Biochemist: How does the starting antibody Fv sit on its target, holo-[acyl-carrier-protein] synthase from Orientia tsutsugamushi?

Target sequence: MIYGIGTDIIHIPRIEQLINKYSTKFINRILGKNEITIYQSLSIKQQTNFVAKRFAGKESVAKAIGTGITSSLLLRDIEILNNNLGKPIVYIPNAAKILLNNIKLTEYKIDISLSDDYPLAIAFTVISASI

Starting design: VH: EVQLVESGGGLVQPGGSLRLSCAASGFTIGEAAMNWVRQAPGKGLEWVGQITSKDEGGTTHYAESVKGRFTISRDDSKNSLYLQMNSLKTEDTAVYYCARDSYEYGSGILYWGQGTTVTVSS VL: DIVMTQTPLSLSVTPGQPASISCKSSQSLELLKGTYRLNWVLQKPGQSPQRLIYEGSLRASGVPDRFSGSGSGTDFTLKISRVEAEDVGVYYCMQNIYPRTFGQGTKLEIK

The two are predicted to dock like this:
Amino acid sequence: MIYGIGTDIIHIPRIEQLINKYSTKFINRILGKNEITIYQSLSIKQQTNFVAKRFAGKESVAKAIGTGITSSLLLRDIEILNNNLGKPIVYIPNAAKILLNNIKLTEYKIDISLSDDYPLAIAFTVISASI
Amino acid sequence: EVQLVESGGGLVQPGGSLRLSCAASGFTIGEAAMNWVRQAPGKGLEWVGQITSKDEGGTTHYAESVKGRFTISRDDSKNSLYLQMNSLKTEDTAVYYCARDSYEYGSGILYWGQGTTVTVSS
Amino acid sequence: DIVMTQTPLSLSVTPGQPASISCKSSQSLELLKGTYRLNWVLQKPGQSPQRLIYEGSLRASGVPDRFSGSGSGTDFTLKISRVEAEDVGVYYCMQNIYPRTFGQGTKLEIK
């Protein structure tokens, strides 16, 4: 069954402005440790798109969980990393896992799709569960 | 409910071959990473290998002790996992468990089968 | 390969008393902030193994809250706050970075 869905659209120039203004302070609020490593390996052109997709992706994950981004579920606590085929894989912090377990979702699957076509980035997340 | 049922164990001579099967129900075999784990008599657990989910490319990984002798595969039409064991040695004697990873990437094995016994002896 | 070292290898406990099992890895198991590629598995007598703890500290579904996992980096601990007769068996830690490896196991018995 489907537990929840989330979608988010972000304006890429807005992300570019925030990166230009706040630099590493902004990046450290959005990206987790493993994502920062990837970000640092990208060209400047690629970096803005990466952050925009991750921002939209993490917002969509938080919406699918049902809480949105809160003081107990921060953007940097969610990581979205690609597998060997380039598929984005969502990793959520323990607090979110405990939440999903407490509402009888003992086994769940989180799937996400990311896309961009300048000036927009979009994300869509589905959380499905077996009961 | 998720169930994993191993079969194909038995007695085989050193140097021989054997194919183990694991029938899966309650999920589609390609949706999660699948493992083989073994336990020699009176010993601890030893991971043998894994085939990753289709989303991860269906790649295989093996413990060094079996690399080149064992092959993991799956058959989507039969919803089954296989372990082809060649050039068997007496130290391969064990109960072999089929095991499925959680859908949560990186969290490890969630479901275990009942095991099937392989005895490699003259 | 990552070597997993468990201590003790055998443990005898009076019912109702706490138990603690240590697991050390030869390298860090942290791949995500605050989570670890470390599982605890219990094999009861005559049964298949079953998951107890994953990601270092999360209890699997149906596992009593008297079981807790803790630790970071290379040092991990499984605690049972009050041991019961049903807790007898062999406890393994496992790391799930390739290739996966188990500790030697800790046999828990009731005095």
């Amino acid at each position: 069954m489907i537990y929840g869905i989330g979608t988010d659209i972000i304006h890429i120039p807005r992300i570019e402005q925030l990166i230009n203004k706040y630099s590493t302070k902004f990046i450290n609020r959005i990206l987790g440790k493993n994502e920062i490593t990837i970000y640092q390996s990208l060209s400047i052109k690629q970096q803005t798109n990466f952050v925009a997709k991750r921002f939209a992706g993490k917002e969509s994950v938080a919406k699918a969980i049902g809480t949105g981004i809160t003081s107990s579920l921060l953007l940097r606590d969610i990581e979205i990393l690609n597998n060997n085929l380039g598929k984005p894989i969502v990793y959520i912090p323990n607090a979110a896992k405990i939440l999903l377990n407490n509402i009888k979702l003992t086994e769940y699957k989180i799937d996400i799709s990311l896309s961009d076509d300048y000036p927009l980035a979009i994300a869509f997340t589905v959380i499905s569960a077996s009961i | 409910e998720v169930q994993l049922v191993e079969s194909g164990g038995g007695l085989v001579q050193p140097g021989g071959s054997l194919r183990l099967s694991c029938a899966a129900s309650g999920f589609t075999i390609g949706e999660a990473a699948m493992n083989w784990v073994r336990q020699a008599p009176g010993k601890g657990l030893e991971w043998v290998g894994q085939i990753t989910s289709k989303d991860e490319g269906g790649t295989t990984h093996y413990a060094e002790s079996v690399k080149g002798r064992f092959t993991i595969s799956r058959d989507d039409s039969k919803n089954s996992l296989y372990l082809q064991m060649n050039s068997l040695k007496t130290e391969d004697t064990a109960v072999y468990y089929c095991a499925r990873d959680s859908y949560e990437y990186g969290s490890g094995i969630l479901y275990w089968g009942q095991g099937t016994t392989v005895t490699v002896s003259s | 390969d990552i070597v997993m070292t468990q201590t003790p290898l055998s443990l005898s406990v009076t019912p109702g008393q706490p138990a603690s099992i240590s697991c050390k890895s030869s390298q860090s198991l942290e791949l995500l902030k605050g989570t670890y590629r470390l599982n605890w598995v219990l094999q009861k007598p005559g049964q298949s193994p079953q998951r107890l703890i994953y990601e270092g500290s999360l209890r699997a579904s149906g596992v009593p809250d008297r079981f807790s996992g803790s630790g970071s980096g290379t040092d991990f601990t499984l605690k049972i706050s009050r041991v019961e007769a049903e807790d007898v068996g062999v406890y393994y830690c496992m790391q799930n970075i390739y290739p996966r490896t188990f500790g030697q196991g800790t046999k828990l018995e009731i005095k």

Structural biologist: All structures and outcomes here are computed, and none has been checked by experiment. Numbering runs sequentially along each chain; binder residues carry VH or VL, and the others are the target's.

In CDR-H3, VH Arg100 and VH Glu104 form salt bridges with Glu107 and Lys97 respectively, while VH Tyr105 rests on Ile89 and Tyr91. In CDR-H2, VH Asp55 pairs with Lys87. CDR-L1 lays VL Leu32 against Glu79 and Tyr91. In CDR-L2, VL Glu55 pairs with Lys97, and VL Leu58 covers the helix bearing Asn94, Lys97 and Ile98.

Biochemist: What does VH p.Tyr103Leu do in CDR-H3?

Structural biologist: It is predicted to strengthen binding, and this candidate becomes the working design. Leucine keeps tyrosine's packing against Glu107 and Lys109 and adds a backbone hydrogen bond to Glu107, though VL Leu31 loses one to Asn34. The smaller side chain may let the loop settle better in this setting.

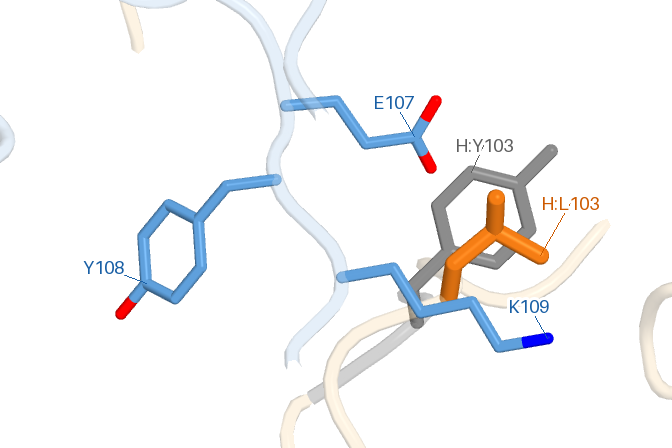
VH p.Tyr103Leu, with the old side chain gray, the new one orange, and target Glu107, Tyr108 and Lys109 blue. Dashes in these pictures mark polar contacts in a single prediction; only those that persist from model to model count as bonds in the text.

Biochemist: How about VH p.Glu56Asp and p.Glu104Ser with VL p.Gly34Asp and p.Thr35Leu?

Structural biologist: The prediction is about level, so the working design stays. VH Ser104 gives up the Lys97 salt bridge but bonds to Tyr108's backbone. VH Asp56 hydrogen-bonds to Asn83, VL Asp34 to Asn94, and VL Leu35 reaches Tyr91. Gains and losses may cancel.

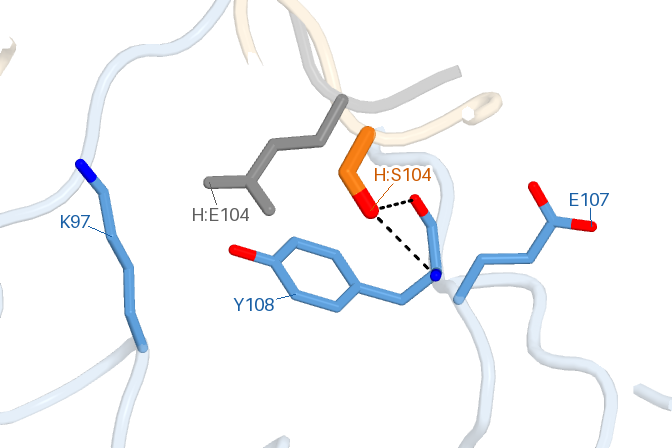
VH p.Glu104Ser beside target Lys97, Glu107 and Tyr108.

Biochemist: And VH p.Glu104Gln with VL p.Leu32Pro, p.Lys33Ala and p.Ala60Asp?

Structural biologist: That candidate comes out slightly ahead in the prediction, and all four swaps carry forward. VL Lys33 has no steady partner, whereas alanine there nestles against Tyr91 and Ile92, its backbone bonding to Glu79. VL Pro32 adds Leu81 to leucine's contacts. A compact, stiffer CDR-L1 plausibly offsets the salt bridge that VH Gln104 forfeits, though no swap is isolated. VL Asp60 stays off the interface.

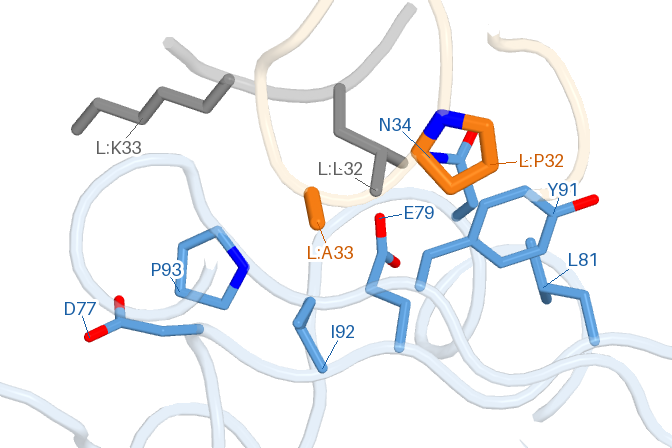
VL p.Leu32Pro and p.Lys33Ala near target Glu79, Leu81, Tyr91 and Ile92.

Biochemist: What happens with VL p.Gly34Asp alone?

Structural biologist: It is predicted to weaken binding and is dropped. Glycine makes no lasting contact, and aspartate only grazes target Lys33 and Asn94. Elsewhere, VH Tyr111 loses a hydrogen bond to Glu107 while VH Glu31 gains one to Ser130, so the contacts offer no clear cause.

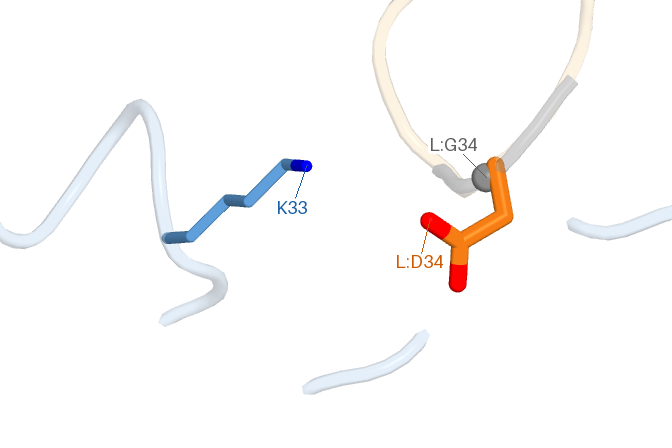
VL p.Gly34Asp with target Lys33.

Biochemist: And VL p.Pro99Gly, in CDR-L3?

Structural biologist: This comes out behind in the prediction, so proline stays. Neither residue engages the target, yet the salt bridge from VH Asp55 to Lys109 disappears, as does VH Tyr105's contact with Ile89. Glycine's flexibility might act indirectly on neighbouring loops.

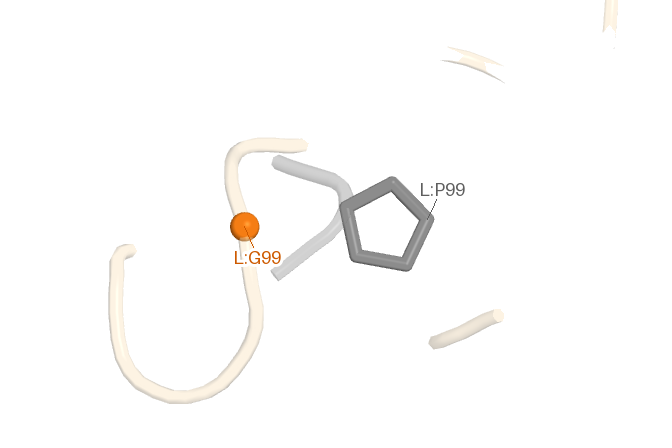
VL p.Pro99Gly, with the old binder laid onto the new pose and no target residue near enough to draw.

Biochemist: What about VH p.Leu103Tyr and p.Gln104Pro with VL p.Pro32Leu and p.Ala33Ser?

Structural biologist: Binding is predicted to weaken sharply, and the candidate is rejected. The swapped VH residues still hold Glu107 and Tyr108, but the pose shifts, VL Leu32 merely brushes the target, and VL Ser33 loses alanine's packing and its bond to Glu79. That suggests the damage lies in CDR-L1.

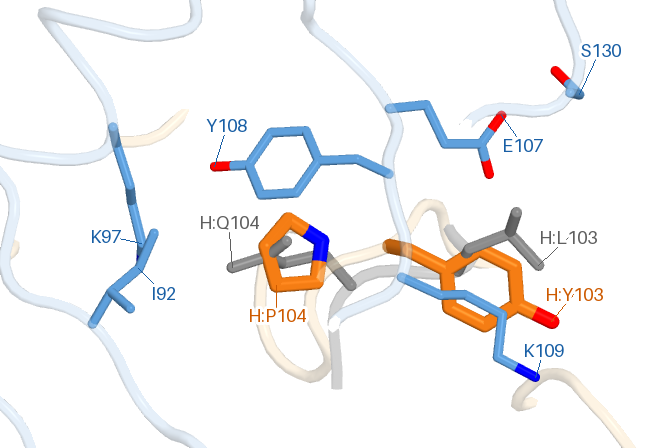
VH p.Leu103Tyr and p.Gln104Pro near target Glu107, Tyr108 and Lys109.

Biochemist: Suppose VH p.Leu103Tyr and p.Gln104Pro come with VL p.Pro32Leu and p.Ala33Lys?

Structural biologist: That also finishes far behind in the prediction. VL Lys33 finds a salt bridge to Asp77, but the binder shifts and VL Leu32 disengages. An exposed charge pair seems a poor substitute for a snug fit around Tyr91.

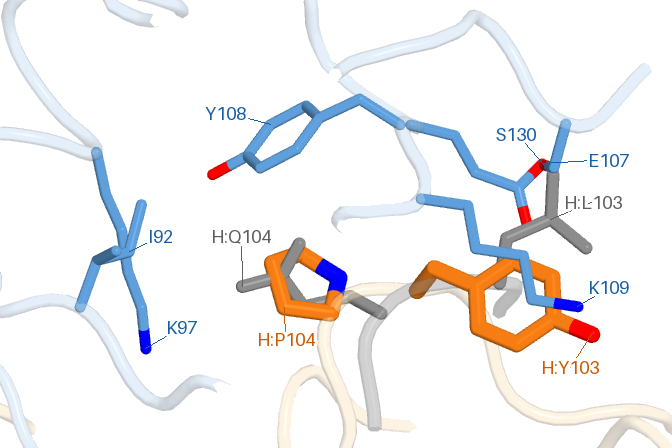
VH p.Leu103Tyr and p.Gln104Pro with target Glu107, Tyr108, Lys109 and Ser130.

Biochemist: How do VH p.Leu103Phe and p.Gln104Trp fare with VL p.Pro32Ile and p.Ala33Lys?

Structural biologist: They are predicted to weaken binding greatly. The original residues grip both the Glu107–Tyr108 stretch and the Tyr91 patch, whereas this candidate cannot be placed reliably. Added bulk at both sites may be responsible, but there are no dependable new contacts to read.

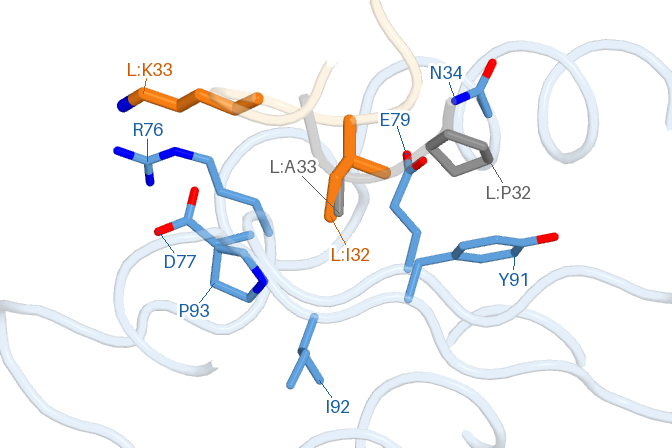
VL p.Pro32Ile and p.Ala33Lys with target Asp77, Glu79 and Tyr91.

Biochemist: And VH p.Gly26Phe, p.Gly57Leu, p.Leu103Arg and p.Tyr105Thr?

Structural biologist: Predicted binding hardly changes, and the working design stands. VH Arg103 keeps the backbone bond to Glu107, which needs no particular side chain, and bonds to Ser130. VH Thr105 retains Tyr91 but loses Ile89. VH Phe26 remains clear of the target, and VH Leu57 only skims Leu85, as glycine does.

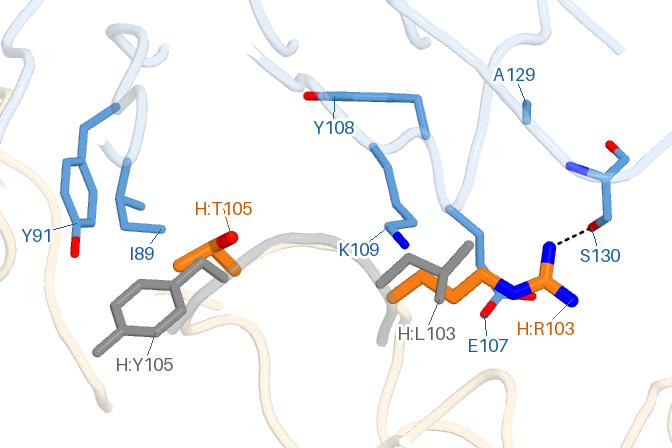
VH p.Leu103Arg and p.Tyr105Thr near target Ile89, Tyr91, Glu107 and Ser130.

Biochemist: What does VH p.Gln104Ser do by itself?

Structural biologist: It roughly ties in the prediction, so glutamine stays. Serine trades packing against Tyr108 for hydrogen bonds to the backbone of Thr106 and Tyr108, apparently an even exchange.

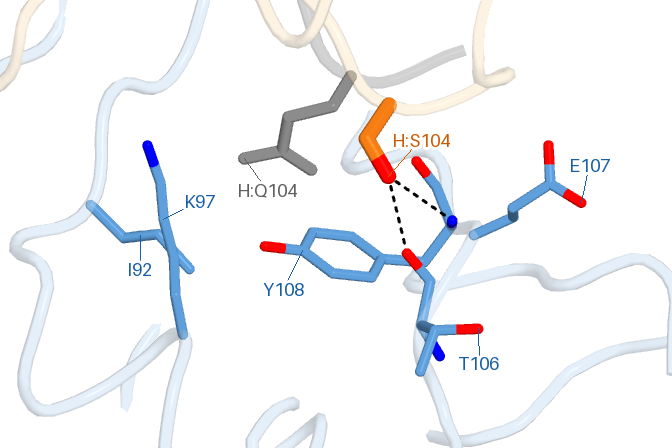
VH p.Gln104Ser beside target Thr106, Glu107 and Tyr108.

Biochemist: How about VH p.Glu56Asp with VL p.Leu31Arg, p.Arg37Ala and p.Pro99Gly?

Structural biologist: Together they are predicted to strengthen binding, and all enter the working design. The contacts explain little. VH Asp56 grazes Asn83 and Leu85 as glutamate does, VL Arg31 loses leucine's contact with Tyr91, and VL positions 37 and 99 stay off the target. VL Ala33 does gain Pro93. Since VL p.Pro99Gly alone falls behind, its companions may offset or alter its effect.

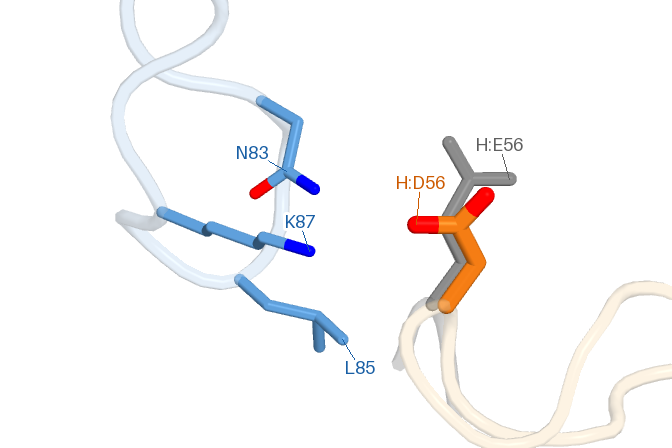
VH p.Glu56Asp near target Asn83, Leu85 and Lys87.

Biochemist: What of VH p.Tyr111Arg with VL p.Arg31Phe, p.Ala33Asn and p.Leu58Val?

Structural biologist: The prediction puts it far behind. VH Arg111 turns a hydrogen bond with Glu107 into a salt bridge, but the pose moves. VL Asn33 keeps only Tyr91 among alanine's partners, the shorter VL Val58 loses leucine's hold on the helix, and VL Phe31 finds no partner. Lost packing probably outweighs the new charge pair.

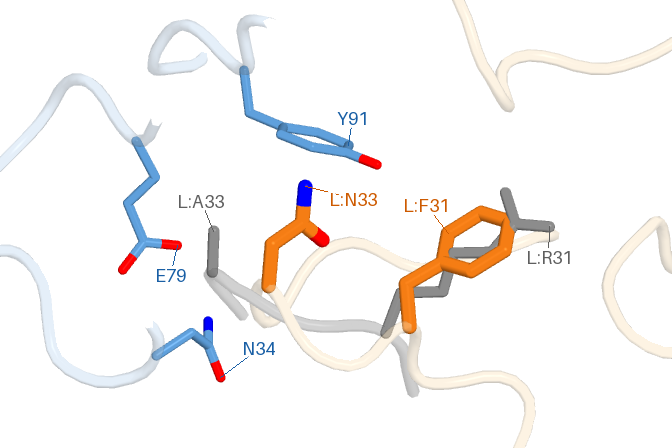
VL p.Ala33Asn and p.Arg31Phe near target Asn34, Glu79 and Tyr91, with the old binder laid onto the new pose.

Biochemist: And VH p.Gln104Trp with VL p.Pro32Ile, p.Ala33Gly and p.Leu58Ile?

Structural biologist: This set is predicted to weaken binding severely, and no trustworthy pose emerges. In the working design, VH Gln104 hydrogen-bonds to Thr106 and Tyr108, while the three VL residues cover Tyr91 and the helix. Tryptophan may crowd its site, and losing proline and alanine may loosen CDR-L1, but these effects cannot be separated.

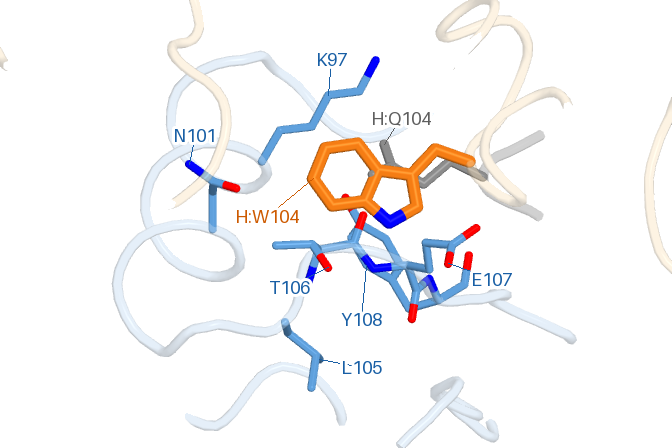
VH p.Gln104Trp with target Lys97, Thr106 and Tyr108.

Biochemist: What happens with VH p.Asp56Glu, p.Leu103Tyr and p.Gln104Pro plus VL p.Thr35Ser?

Structural biologist: It comes out about even in the prediction and is not adopted. VH Tyr103 keeps the Glu107 backbone bond and leans on Lys109 and Ile131. VH Pro104 loses glutamine's hydrogen bonds but still meets Tyr108, and the other two positions stay peripheral. Tolerance of this CDR-H3 pair here points further toward CDR-L1 as the cause when the pair accompanies swaps at VL 32 and 33.

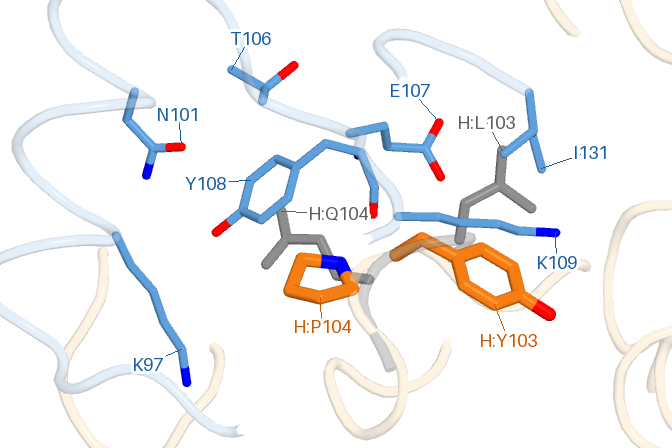
VH p.Leu103Tyr and p.Gln104Pro beside target Glu107, Tyr108, Lys109 and Ile131.

Biochemist: How does VH p.Glu31Leu fare with VL p.Ala33Phe, p.Tyr54Asn and p.Glu55Gln?

Structural biologist: It lands far behind in the prediction, with no dependable placement. VH Glu31 only brushes Ile131, but the other swaps replace a closely packed alanine, the framework tyrosine that bonds to Asn101, and the charge that pairs with Lys97. Any of these could matter.

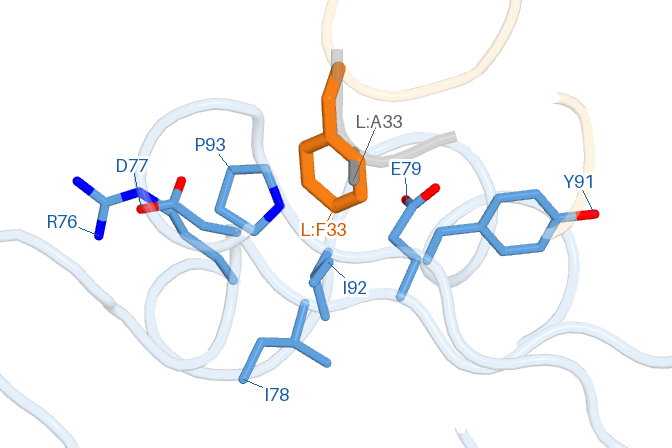
VL p.Ala33Phe with target Glu79, Tyr91, Ile92 and Pro93.

Biochemist: And VH p.Asp55Tyr, p.Asp56Tyr and p.Tyr105Ile with VL p.Glu30Asp?

Structural biologist: Those swaps are predicted to weaken binding. VH Tyr55 cannot keep the salt bridge to Lys109, and the shorter VL Asp30 loses the one to target Lys33. VH Ile105 gives up Tyr91 and, like VH Tyr56, scarcely reaches Ile89. These lysines seem to favor acids within reach, though the lost packing may count too.

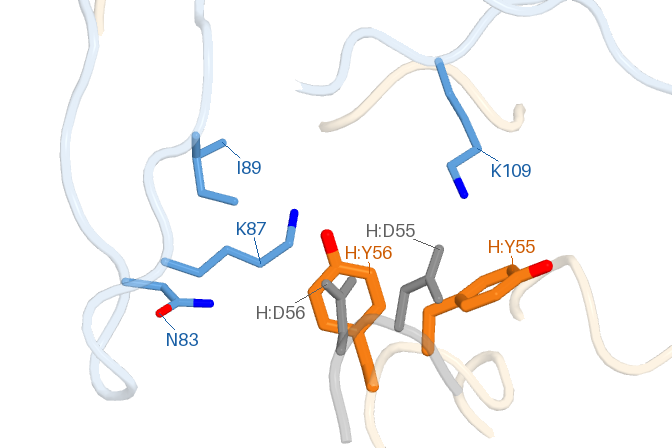
VH p.Asp55Tyr and p.Asp56Tyr near target Asn83, Lys87, Ile89 and Lys109.

Biochemist: What about VH p.Leu110Tyr with VL p.Ala33Phe, p.Thr35Ile and p.Leu58Gln?

Structural biologist: That candidate comes out far behind in the prediction. VL Phe33 spreads onto Asp77 and Ile78 but loses Ile92, Pro93 and the backbone bond to Glu79, perhaps because its ring holds the loop away. Polar VL Gln58 only skims the helix that leucine covers. VH Tyr110 gains Thr106, while VL Ile35 stays marginal.

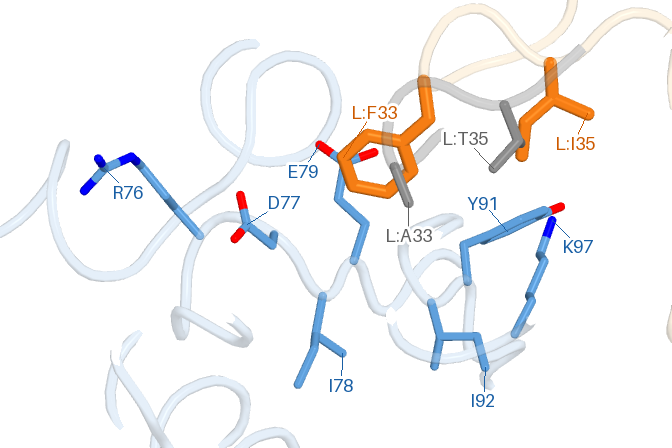
VL p.Ala33Phe and p.Thr35Ile near target Asp77, Ile78, Glu79, Tyr91 and Lys97.

Biochemist: Which design is best overall?

Structural biologist: The working design, carrying VH p.Glu56Asp, p.Tyr103Leu and p.Glu104Gln with VL p.Leu31Arg, p.Leu32Pro, p.Lys33Ala, p.Arg37Ala, p.Ala60Asp and p.Pro99Gly. It comes out far ahead of the start in the prediction, with a confidently modelled interface.

Final design: VH: EVQLVESGGGLVQPGGSLRLSCAASGFTIGEAAMNWVRQAPGKGLEWVGQITSKDDGGTTHYAESVKGRFTISRDDSKNSLYLQMNSLKTEDTAVYYCARDSLQYGSGILYWGQGTTVTVSS VL: DIVMTQTPLSLSVTPGQPASISCKSSQSLERPAGTYALNWVLQKPGQSPQRLIYEGSLRDSGVPDRFSGSGSGTDFTLKISRVEAEDVGVYYCMQNIYGRTFGQGTKLEIK

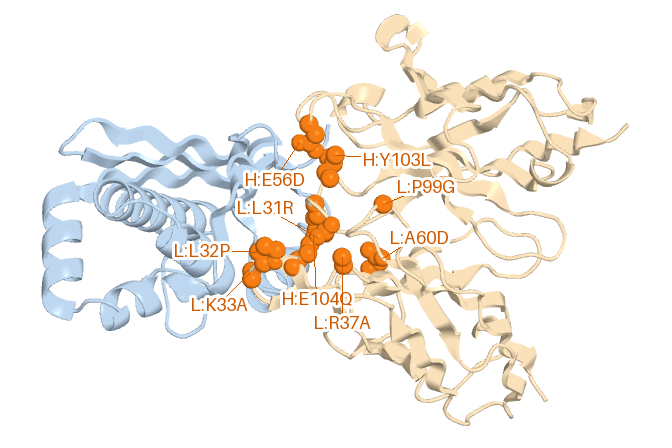
The whole final complex, with the target pale blue, the binder pale orange, and side chains that differ from the start as orange spheres.

Biochemist: So what does this target want from a binder?

Structural biologist: The predictions favor a compact CDR-L1 against Tyr91, with VL Pro32 reaching Leu81 and a small VL Ala33 whose backbone bonds to Glu79. Every candidate replacing that alanine falls far behind, although none changes it alone. On the helix, they favor hydrophobic VL Leu58, flanked by hydrogen bonds from VL Tyr54 to Asn101 and VL Ser57 to Asn94. Acids at VL 30, VL 55 and VH 55 meet target Lys33, Lys97 and Lys109 respectively.

In CDR-H3, VH Arg100 and VH Tyr111 hold Glu107, and VH Tyr105 covers Ile89 and Tyr91. VH 103 and 104 grip Glu107 and Tyr108 partly through their backbones and tolerate some variety, with leucine favored at the first and glutamine or serine at the second. The predictions discourage combinations that disturb VL 32, 33 or 58, put tryptophan at VH 104, or strip the lysines of their acidic partners.